# Fitting a minibinder to an Edwardsiella chaperone

An exposed beta strand poses a double chemical problem. Its backbone needs hydrogen-bond partners, while its side chains need neighbors of matching shape and charge. Our target, a molecular chaperone from Edwardsiella, offered such a strand, with greasy side chains along it and basic ones nearby.

The target sequence: MNRLTTILIMSLALSGGPSALAAGGLSLAQTRVVYPGDKSSIALGVNNSSQHDVWLLRGWVAEAESQQKSSAFVVTPPLYRLDAGNEVQLRINALNTAALPADRESLFYLNVLAIPPTAEPTPSSQGDTHGNVSFAINTRIKLFYRPAAIVDNQAVKAAYSQIRAYPDPRGVTLHNPSPYYLTLNATQIDQREAQGKGQDFMLAPYGELTIAHRGQAREISYQVIGDYGGRSTRYTITPLPSAGRSTHAE

The starting minibinder: DDFDFSFDFDDDDDLLDRFDFLIVIPVTKDSDDFGSLMKSDKVTFKLDGREVKFTKEQLKKFKKYLRKALENNNDEDQEHTLIILFRN

All structures and effects on binding here came from computation, with nothing measured at the bench.

The binder's last strand paired with target N132 through R140, while its third helix covered target F135. Each round mutated the best binder so far, which we will call the template.

## F34L, I83E and F86L

The first round combined F34L, I83E and F86L, and predicted binding was essentially unchanged. Binder E83 kept the backbone bond to target A136 and reached L113 and N138. L34 met target L12, while L86 held V133 but lost G131. Other contacts fell away as the pose moved, perhaps offsetting the gains. The starting design remained the template.

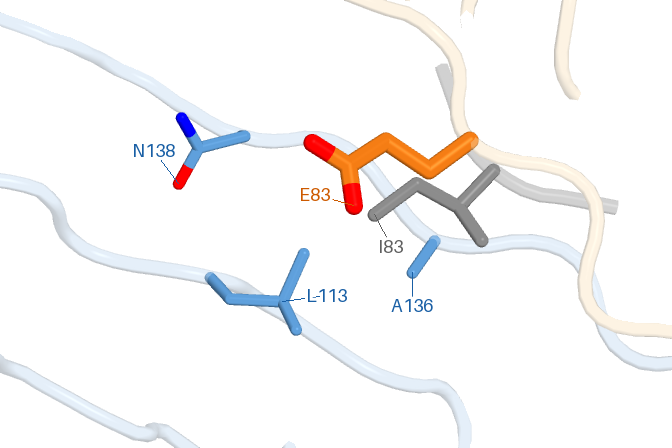
I83E beside target L113, A136 and N138, with the old side chain gray, the new one orange and target residues blue. Throughout, dashed lines are the polar contacts of just the one model drawn; the text counts only contacts that most of the models share.

## L37M, F54Y and Y65W

With L37M, F54Y and Y65W, the modelled interaction got weaker. Binder F54 had rested against target V133 and F135, but tyrosine made no lasting contact, possibly because its hydroxyl suited that greasy patch poorly. W65 traded target I137 for D53, and M37 found target M10. No mutation could be blamed individually, and none was kept.

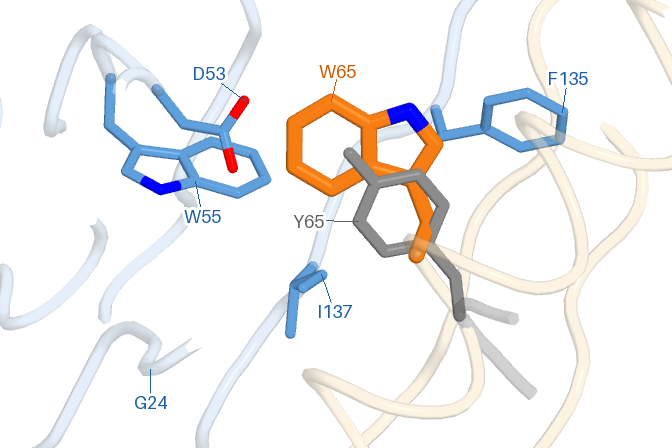
Y65W with target D53, W55, F135 and I137.

## D11I, D12W and H80I

D11I, D12W and H80I produced a better predicted binder. The aspartates had contributed little contact, whereas I11 lay against target W60 and K69, and W12 against W60 and L113. I80 gave up histidine's hydrogen bond to target T139 but stayed against it. Covering nonpolar surface plausibly helped, although the credit belonged to the set, which became the template.

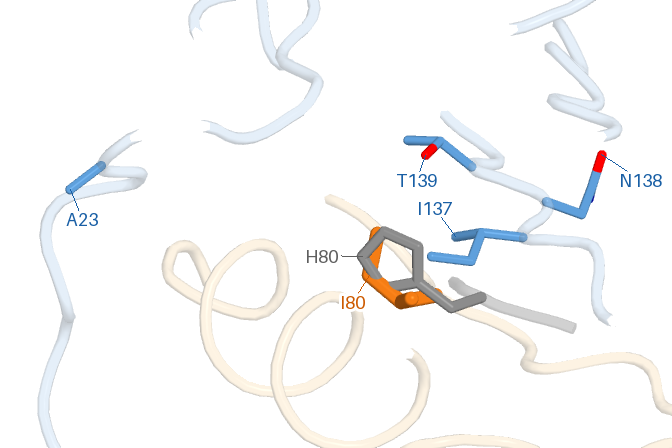
H80I near target I137, N138 and T139.

## D77E

D77E alone left predicted binding about the same. The longer acid preserved the salt bridges to target R32 and K142 and the contact with I225, and also touched T31. Charge apparently mattered more than reach, and the template retained aspartate.

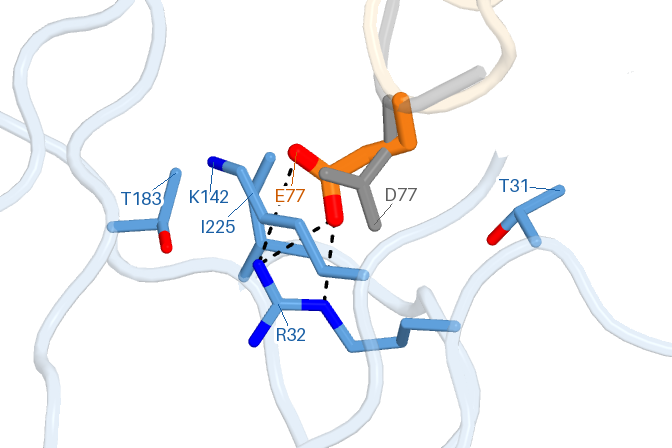
D77E among target T31, R32, K142 and I225.

## D33L, L47G and E76P

Next came D33L, L47G and E76P, with no appreciable change in the modelled interaction. Binder E76 had hydrogen-bonded to target N185 while sitting near the like charge of D200. Proline removed both, so the effects may have cancelled. G47 lost target L8, and L33 found no stable partner. The template stood.

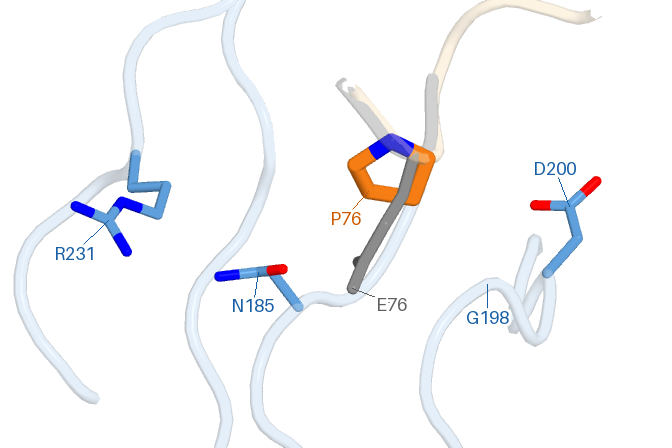
E76P with target N185, G198 and D200.

## R87K

R87K was predicted to bind about as well as the template, and was not adopted. Both residues bonded to target N132 through the backbone, which probably explains why the side chain made little difference.

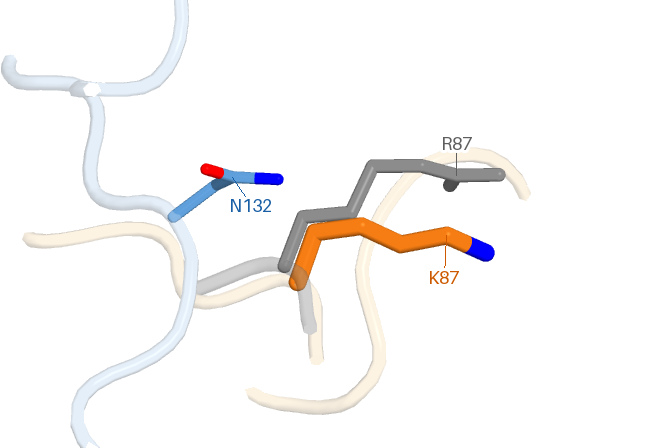
R87K beside target N132.

## F5V, D33L and T55Q

Predicted binding held level with F5V, D33L and T55Q. Neither V5 nor L33 settled on the target, and Q55 exchanged threonine's contact with target H130 for a glancing one with T129. These positions seemed peripheral, and the template was unchanged.

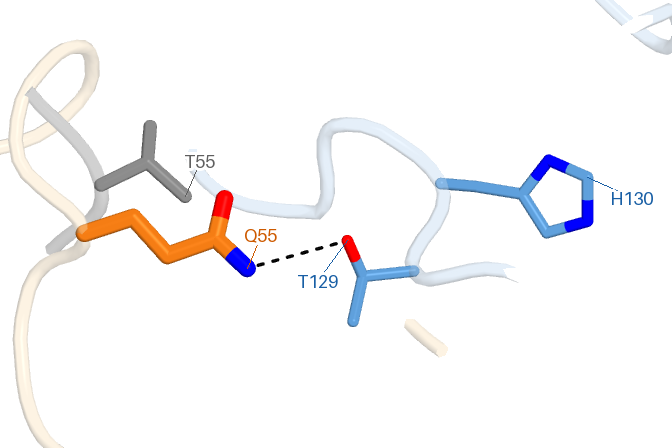
T55Q near target T129 and H130.

## D20S, D30T and D33L

D20S, D30T and D33L also left the modelled interaction much as it was. All three replacements merely grazed the target's N-terminal stretch, suggesting little to gain from removing these charges. Binder F54 lost target V133 and F135 while contacts formed elsewhere. Nothing was carried forward.

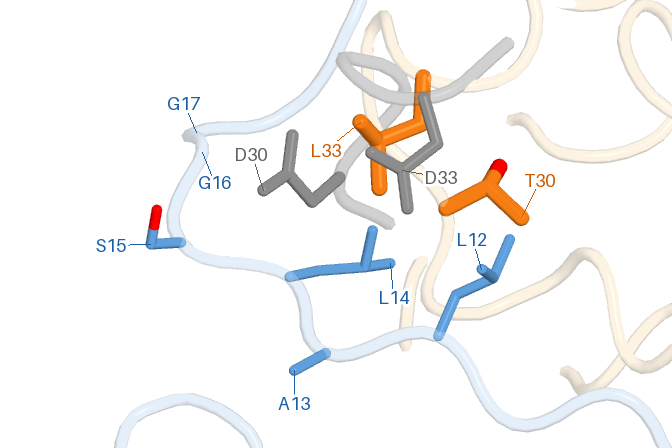
D30T and D33L along target L12 through G17.

## E76Q, E79T and F86P

The variant carrying E76Q, E79T and F86P was predicted to bind worse and was dropped. T79 kept its backbone bond to target R140 but lost glutamate's salt bridge. Proline, which lacks an amide hydrogen and fits strands poorly, only brushed target V133. Q76 lost the bond to target N185, but the earlier proline variant had tolerated that, making positions 79 and 86 the likelier causes.

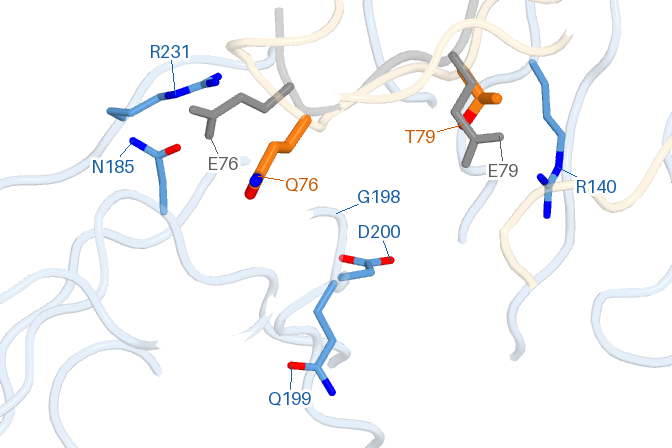
E76Q and E79T with target R140, N185, Q199 and D200.

## L22T, D75G and I84K

L22T, D75G and I84K made a far poorer predicted binder. Glycine erased binder D75's salt bridge to target R231 and its contact with T31. K84 brought a charge against target V133 and F135, where isoleucine had offered F135 only hydrocarbon. Either could have been costly, while L22 had scarcely touched the target. The template stayed.

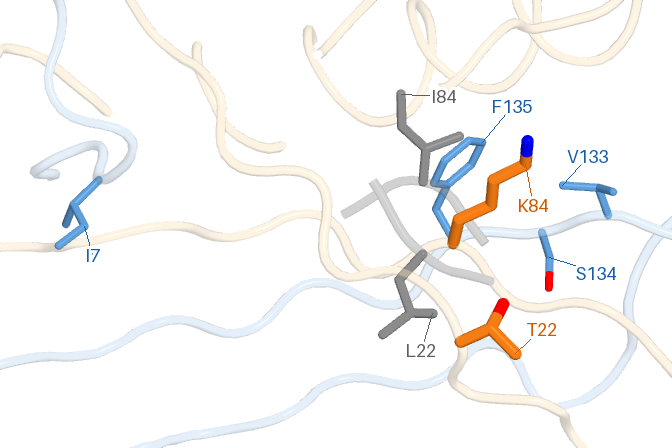
I84K and L22T with target I7, V133, S134 and F135.

## L16F, K29V and D30T

Predicted binding was reduced by L16F, K29V and D30T, so they were set aside. Yet F16 reached target T5, V29 met L12 and L14, and V29 and T30 formed backbone bonds along target A13 through S15. Binder F54 did lose target F135, but that had happened before without penalty. The contacts did not explain this result.

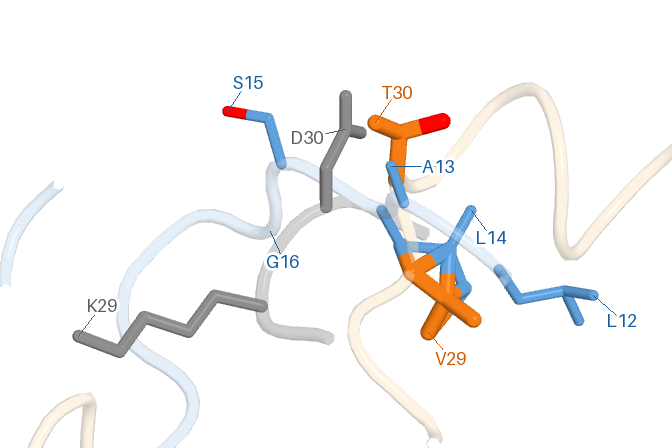
K29V and D30T beside target L12 through G16, with the old binder laid onto the new pose.

## I84G

I84G on its own had little effect on predicted binding and was not retained. Glycine nearly abandoned target F135, while binder K61 gained a backbone partner in target V133 as the pose shifted. Bulk at 84 thus appeared dispensable, suggesting that any harm from lysine had come from what it added.

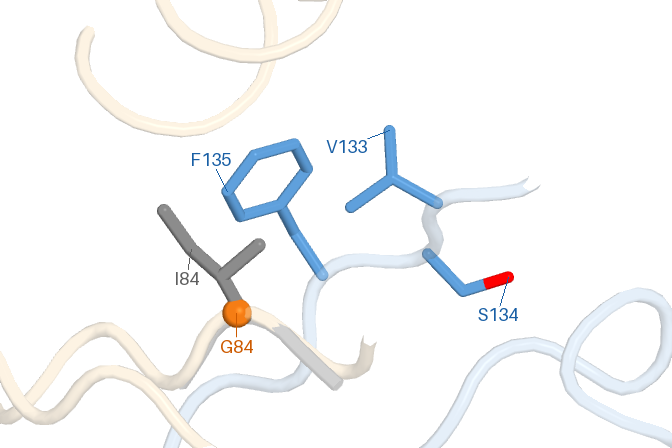
I84G opposite target V133, S134 and F135.

## N72M

With N72M, the modelled interaction got stronger. Asparagine had hydrogen-bonded to the backbone of target L26, whereas methionine nestled against L26 and I137. A flexible nonpolar chain probably suited these aliphatic neighbors better. Binder D77 and Q78 also gained contact with target T31. This single mutation entered the template.

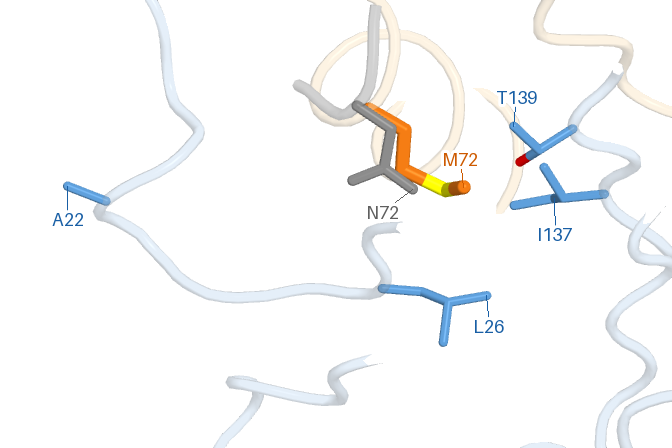
N72M with target A22, L26, I137 and T139.

## D77E with M72 in place

On the new template, D77E again left predicted binding essentially unchanged. Glutamate lost the hydrogen bond to target T31 but maintained the salt bridges to R32 and K142. Either acid seemed adequate, and aspartate stayed.

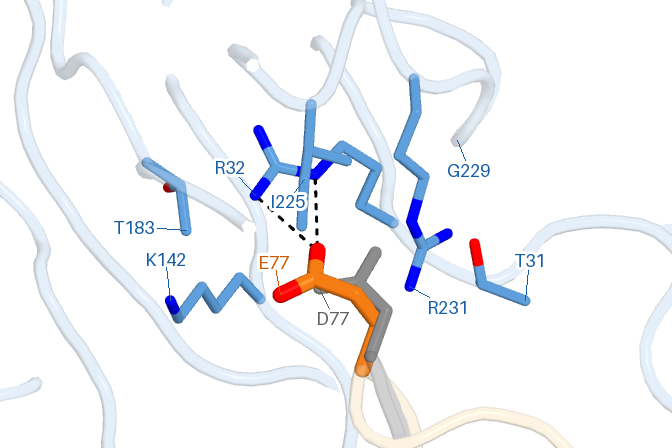
D77E with target T31, R32, K142, I225 and R231.

## F19Y, I84V and R87K

F19Y, I84V and R87K gave a predicted binder on a par with the template. Y19 kept target S134 but lost P121, V84 still touched F135, and K87 preserved the backbone bond to N132. These conservative swaps seemed tolerated, but were not adopted.

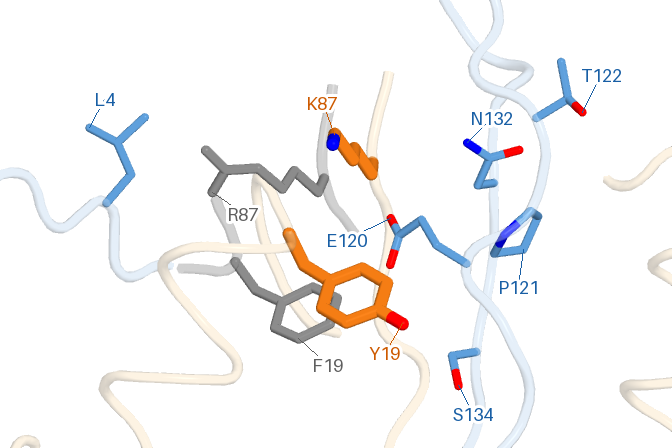
R87K and F19Y with target P121, N132 and S134.

## The resulting design

The best design carried D11I, D12W, H80I and N72M. It was predicted to bind far better than the start, with a confidently modelled interface.

Its sequence: DDFDFSFDFDIWDDLLDRFDFLIVIPVTKDSDDFGSLMKSDKVTFKLDGREVKFTKEQLKKFKKYLRKALEMNNDEDQEITLIILFRN

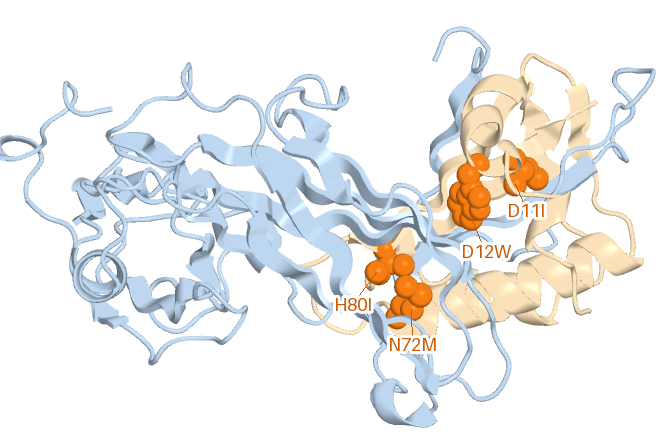
The final complex, with the target pale blue, the binder pale orange and side chains that differ from the start as orange spheres.

## What this target wants

The predictions favor a strand whose backbone, at binder positions 79, 81, 83, 85 and 87, pairs with target R140 through N132. Beside it, aromatic F54, F62 and Y65 covered target F135. The clearest single gain came from methionine at 72, against target L26 and I137. Nonpolar residues at 11, 12 and 80 were favored as a group, with W12 still on target L113 in the final model.

The predictions also favor keeping acids at 75, 77 and 79, facing target R231, R32 and K142, and R140, respectively. Either acid served at 77, and position 84 tolerated smaller uncharged residues.

They argue against removing the acids at 75 and 79, or introducing lysine at 84, proline at 86 or tyrosine at 54, though each was tried only alongside other mutations. Extra contacts with the target's N-terminal stretch brought no predicted gain.